The target is a TetR family transcriptional regulator from Flaviflexus, and the sequence used may cover only one domain. Its binding site is almost entirely helical and mixes hydrophobic, polar and charged side chains.

Target sequence: MRTKHARDPERRQRIVNSCLDSIVEYGVAGTSHRKIAALADVPLGSMTYYFDGMEDLLREAFGLFVEERTAELGQLMGDVESAEQLRDRYVSYVSDVLLDSHRNLVLTLELYTLAARKPDFRTLTGGWMAETQEALGRFVDEETAVHLDALIEGLSLHRALGQGGMDRTFVERAFDRVMGVSA

Starting minibinder, 63 residues: SISPEAQQVGRIIGLAFAISVLKKDGASEEEIEGLKKLLEDLIRQFPDEEDQKNLREMSDEII

All structures, and all gains, losses and neutral effects described here, are computational estimates rather than measurements. Each candidate is made from, and compared with, the best design so far, called the current lead.

## Candidate 1: position 58

Binder methionine 58, in helix 3, is changed to phenylalanine. The starting design has no reliably modelled binding mode, so the methionine has no assignable contacts. The replacement helps predicted binding and is kept. Phe58 lies against target Tyr112, Ala115, Ala116 and Arg122, where a rigid, flat ring probably anchors the helix better than a flexible chain.

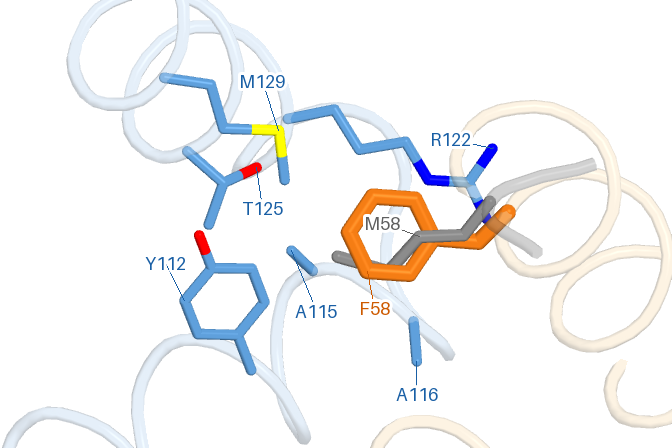
Methionine 58 (gray) to phenylalanine (orange), with target residues in blue, including Tyr112, Ala115, Ala116 and Arg122. The close-ups each come from a single predicted structure, whose polar contacts are dashed; some don't hold up in repeat predictions, and the text doesn't count them.

## Candidate 2: positions 7 and 38

Glutamine 7, in helix 1 against target Leu161, becomes lysine, while leucine 38, in helix 2 without persistent target contact, becomes alanine. Predicted binding improves, and both replacements are carried forward. Lys7 still meets Leu161, Ala38 makes no lasting contact, and a backbone hydrogen bond from binder Ser20 to target His147 disappears. The contacts do not explain the gain, and neither replacement can be credited alone.

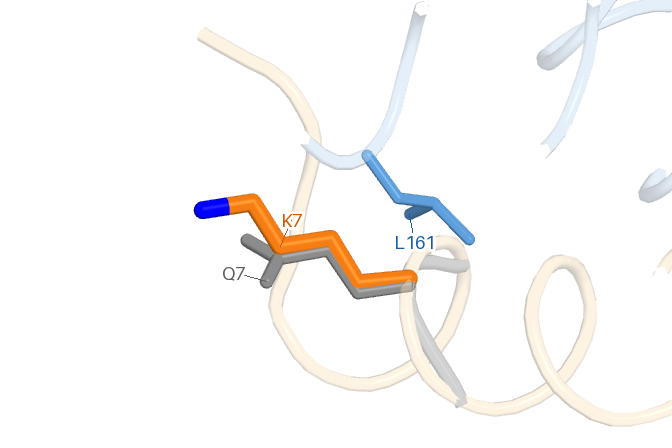
Glutamine 7 to lysine, beside target Leu161.

## Candidate 3: position 31

Glutamate 31, in helix 2 with no regular target contact, is changed to valine. The modelled interface is plausibly much less stable, and the lead stands. The binder can no longer be placed with confidence. Valine is a poorer helix former and removes a charge, so the cause may lie in the binder's own fold.

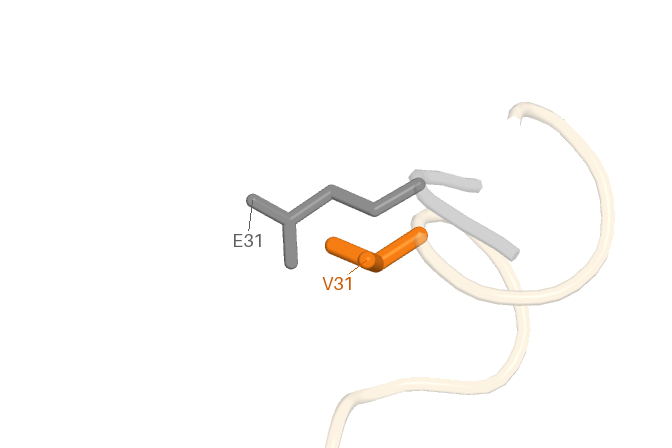
Glutamate 31 to valine, with no target residue close enough to draw.

## Candidate 4: position 18

Alanine 18, in helix 1, grazes target His158 and is changed to lysine. This greatly helps predicted binding, and the candidate becomes the current lead. Lys18 also only brushes His158, but binder Ala6 now packs against target Thr113 and binder Asp25 against target Arg177. The benefit may be indirect, through the seating of helix 1.

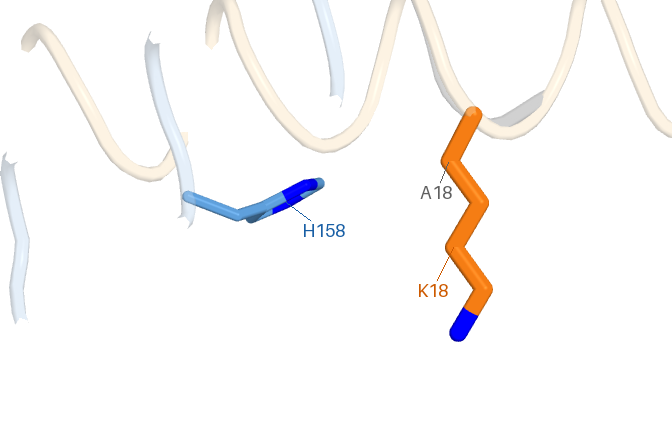
Alanine 18 to lysine, beside target His158.

## Candidate 5: position 10

Glycine 10, in helix 1, lightly touches target Leu109, Thr113, Leu157 and Leu161, and is changed to arginine. Predicted binding deteriorates sharply, so glycine stays. No dependable binding mode remains, probably because this tight, mostly hydrophobic space cannot accept a long charged side chain.

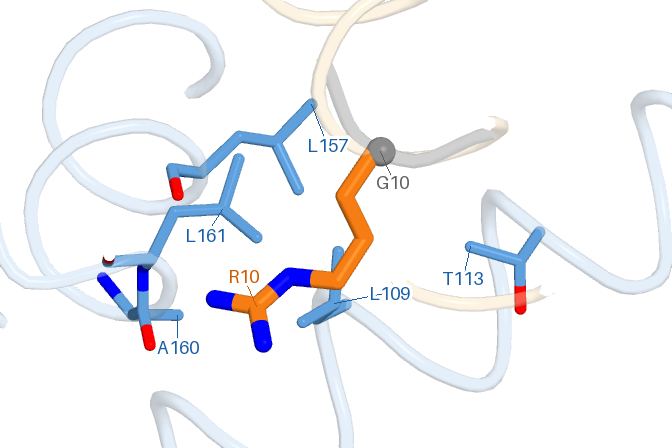
Glycine 10 to arginine, overlaid on the current lead's pose, among target Leu109, Thr113, Leu157 and Leu161.

## Candidate 6: position 17

Phenylalanine 17, in helix 1, is changed to tyrosine. The original ring sits among target Tyr112, Met129, Ala150, Glu153, Gly154 and Leu157. The modelled interface is plausibly far less stable, and the replacement is dropped. Tyr17 keeps these neighbours except Met129, and binder Asp25 stops packing against target Arg177. The added hydroxyl likely needs room and a polar partner that the pocket does not readily supply.

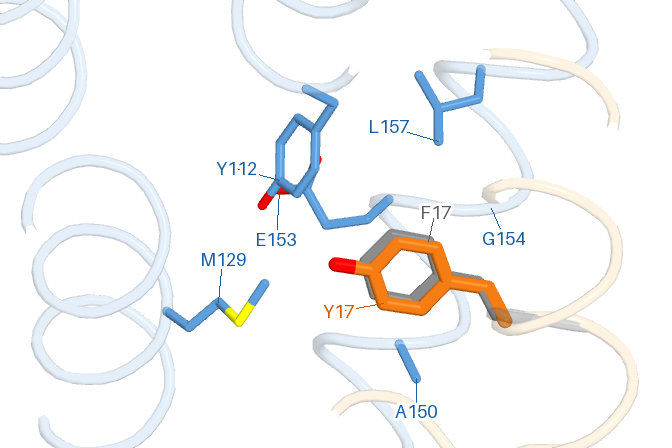
Phenylalanine 17 to tyrosine, among target Tyr112, Met129, Ala150, Glu153, Gly154 and Leu157.

## Candidate 7: position 6

Alanine 6, which rests on target Thr113 from helix 1, is changed to glycine. This hurts predicted binding and is not kept. Gly6 scarcely reaches Thr113, and binder Ile2 shifts from target Val106 to Glu110. Removing the methyl group probably costs both packing and helix stability.

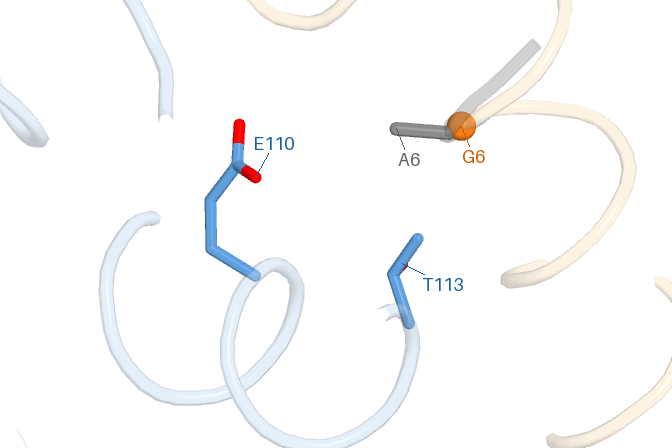
Alanine 6 to glycine, near target Glu110 and Thr113.

## Candidate 8: position 10

Glycine 10, in light contact with target Leu109, Thr113, Leu157 and Leu161, is now changed to alanine. Predicted binding remains comparable, and the lead is unchanged. Ala10 nestles against Leu109 and Leu161. The space apparently admits a methyl group, unlike arginine, without rewarding it.

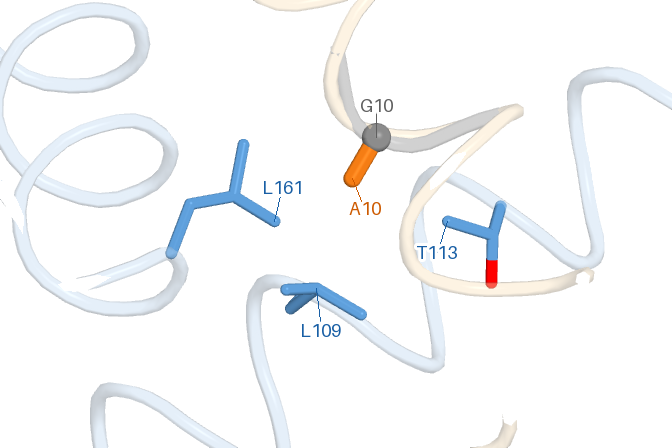
Glycine 10 to alanine, near target Leu109, Thr113 and Leu161.

## Candidate 9: position 58

Phenylalanine 58, seated against target Tyr112, Ala115, Ala116 and Arg122, is changed to histidine. The modelled interface is plausibly much less stable, so phenylalanine stays. The binder loses its well-defined placement, suggesting that a smaller, polar ring cannot supply the hydrophobic packing needed here.

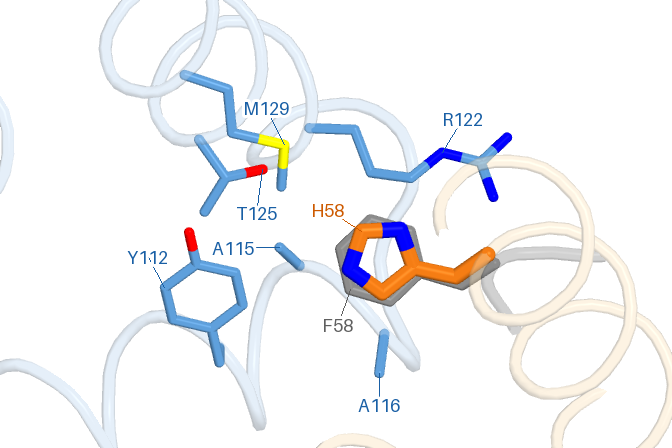
Phenylalanine 58 to histidine, with target Tyr112, Ala115, Ala116 and Arg122.

## Candidate 10: position 61

Glutamate 61, in helix 3, just reaches target Arg122 and is changed to serine. This neither helps nor hurts predicted binding and is not adopted. Ser61 has no consistent target contact, and binder Asp25 loses its packing against target Arg177. Neither lost contact appears essential.

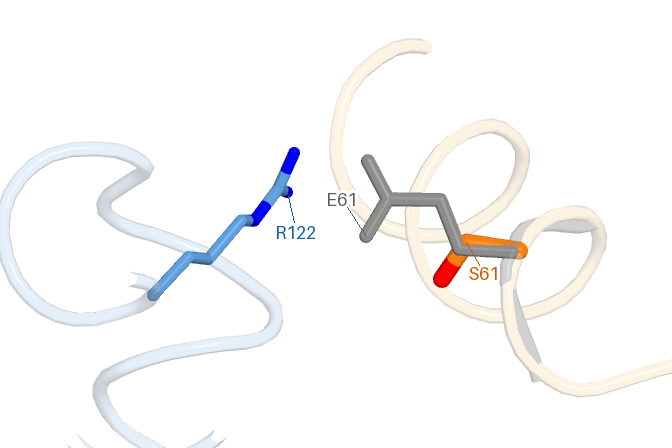
Glutamate 61 to serine, near target Arg122.

## Candidate 11: position 5

Glutamate 5, in helix 1, lies along target Arg117 and forms a salt bridge with it. It is changed to aspartate. Predicted binding remains comparable, and glutamate is retained. The shorter Asp5 keeps the salt bridge but not the packing, which therefore seems dispensable.

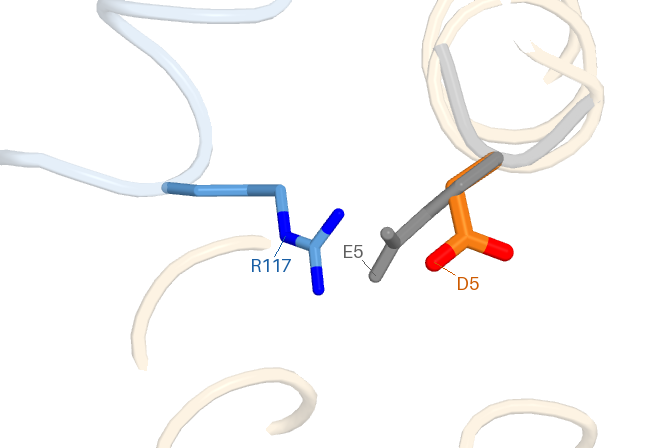
Glutamate 5 to aspartate, beside target Arg117.

## Candidate 12: position 5

Glutamate 5, with its packing and salt bridge to target Arg117, is next changed to leucine. The modelled interface is plausibly as stable as before, and the lead stands. Leu5 lies against Arg117 without a salt bridge, while packing is lost between binder Ile2 and target Val106, and between binder Ala6 and target Thr113. Either mode of contact with Arg117 may suffice, or the position may simply contribute little.

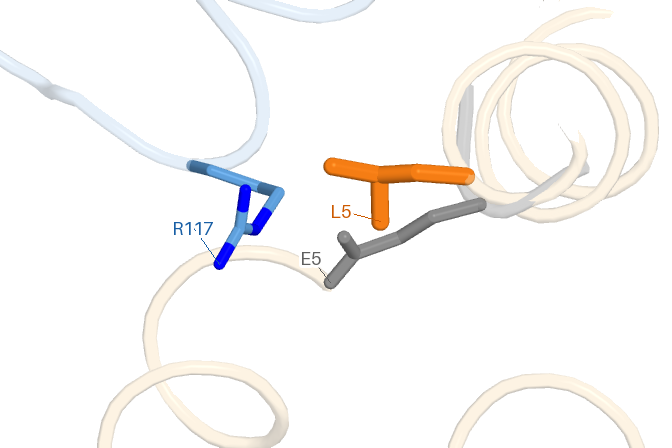
Glutamate 5 to leucine, beside target Arg117.

## Candidate 13: position 17

Phenylalanine 17, in the pocket running from target Tyr112 and Met129 to Leu157, is changed to methionine. This severely hurts predicted binding and is discarded. Met17 reaches only target Ala150, Glu153 and Gly154. Binder Ala6, Val9 and Ile13 also lose packing against target Thr113, Arg117 and Ala116, respectively. Together with tyrosine, this suggests that the pocket needs both the shape and the nonpolar character of a phenyl ring.

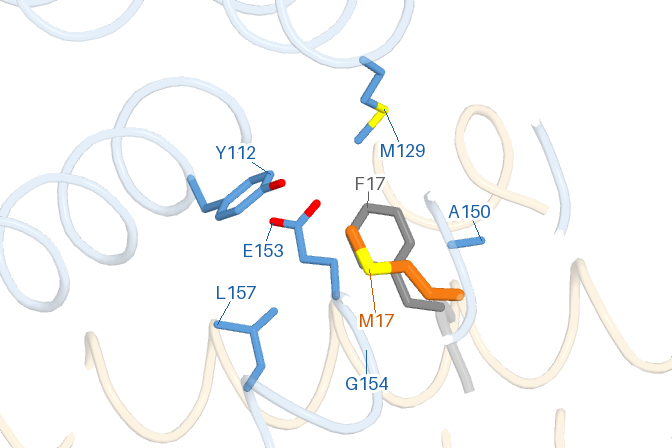
Phenylalanine 17 to methionine, among target Tyr112, Met129, Ala150, Glu153, Gly154 and Leu157.

## Candidate 14: position 57

Glutamate 57, in helix 3, forms a salt bridge with target Arg122 and is changed to serine. Predicted binding remains comparable, leaving the lead in place. Ser57 hydrogen-bonds to Arg122, so a neutral polar partner seems adequate.

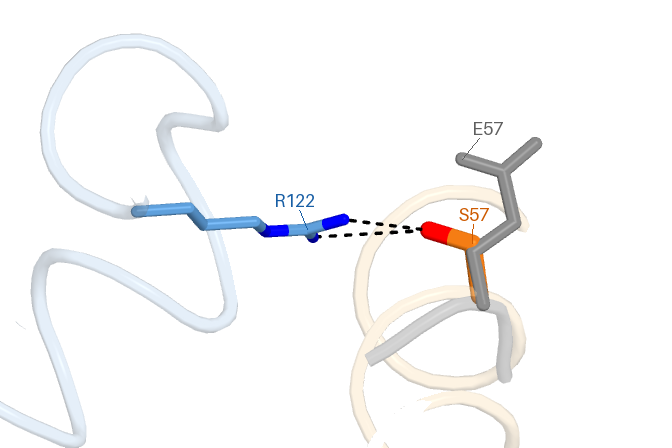
Glutamate 57 to serine, beside target Arg122.

## Candidate 15: positions 25 and 54

Aspartate 25 is changed to asparagine and asparagine 54 to glutamate. In helix 1, Asp25 has packing and a salt bridge with target Arg177. In helix 3, Asn54 rests against target Arg117 and Pro119, hydrogen-bonds to the Arg117 backbone, and has a backbone hydrogen bond to Arg122. The modelled interface is plausibly less stable, and neither replacement is kept.

Asn25 retains only the packing. Glu54 loses its Arg117 contacts and gains a salt bridge to Arg122, while that of binder Glu57 disappears. Binder Leu55 leaves target Ala116, although binder Lys18 and Lys24 gain packing against target His158 and Val178, respectively. The lost polar contacts may outweigh these gains, but the two replacements cannot be separated.

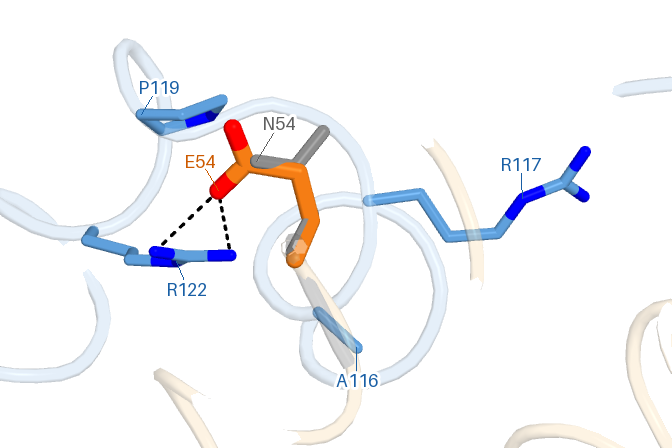
Asparagine 54 to glutamate, near target Ala116, Arg117, Pro119 and Arg122.

## Candidate 16: position 18

Lysine 18, in marginal contact with target His158, is changed to arginine. This neither helps nor hurts predicted binding, and lysine stays. Arg18 packs against His158, binder Gly14 gains a backbone hydrogen bond to the same histidine, and binder Lys24 meets target Val178. Either long, basic side chain seems to serve, with no evident return on the extra contacts.

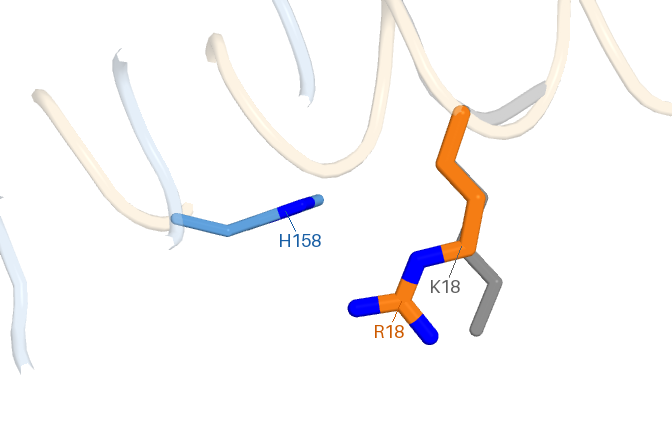
Lysine 18 to arginine, beside target His158.

## Candidate 17: position 58

Phenylalanine 58, against target Tyr112, Ala115, Ala116 and Arg122, is changed to tryptophan. Predicted binding deteriorates greatly, and the replacement is dropped. Trp58 keeps those contacts and adds target Thr125, but helix 1 rearranges its packing. Binder Val9 moves from target Arg117 to Ala116, binder Ile13 leaves Ala116, and binder Asp25 no longer packs against target Arg177. The larger ring probably disturbs the wider fit.

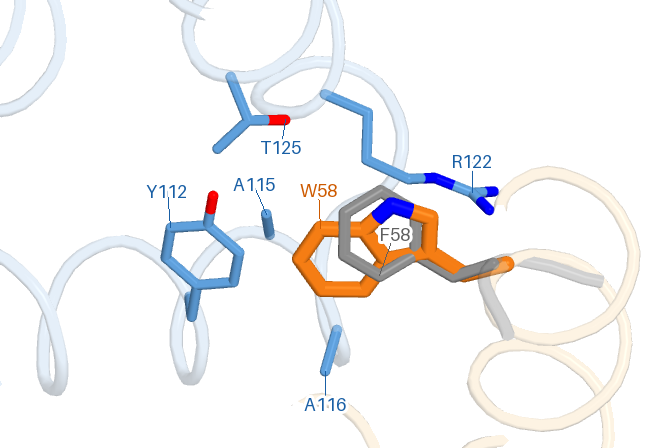
Phenylalanine 58 to tryptophan, with target Tyr112, Ala115, Ala116, Arg122 and Thr125.

## Final design and target preferences

The best design overall is candidate 4, which combines glutamine 7 to lysine, alanine 18 to lysine, leucine 38 to alanine and methionine 58 to phenylalanine. Its interface is confidently modelled, and its predicted binding is far better than that of the start.

Final sequence: SISPEAKQVGRIIGLAFKISVLKKDGASEEEIEGLKKALEDLIRQFPDEEDQKNLREFSDEII

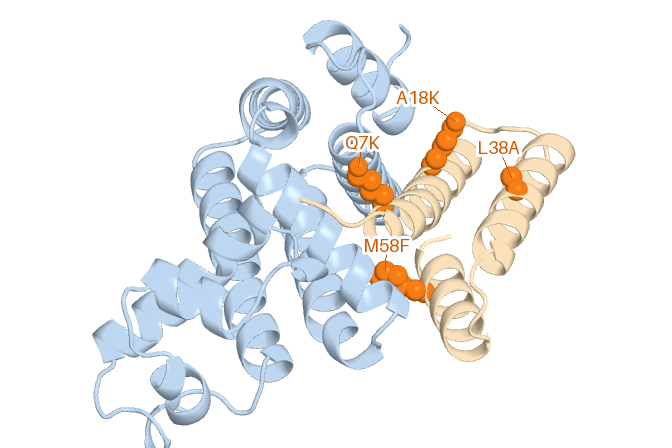
The final complex, with the target in pale blue, the binder in pale orange and side chains that differ from the start as orange spheres.

The predictions favor an interface carried by binder helices 1 and 3, with phenylalanines at 17 and 58 flanking target Tyr112. Binder Ile2, Val9, Ile13, Val21 and Leu55 add hydrophobic packing, though none is varied here. Helix 1 does best with small residues facing target Thr113, namely alanine at 6 and glycine or alanine at 10, and with lysine or arginine at 18.

Binder positions 5, 57 and 61, near target Arg117 and Arg122, tolerate the replacements tried. Asp25 and Asn54 are best retained, although the evidence covers them only as a pair. The predictions argue against tyrosine or methionine at 17, methionine, histidine or tryptophan at 58, arginine at 10, glycine at 6 and, even away from the interface, valine at 31.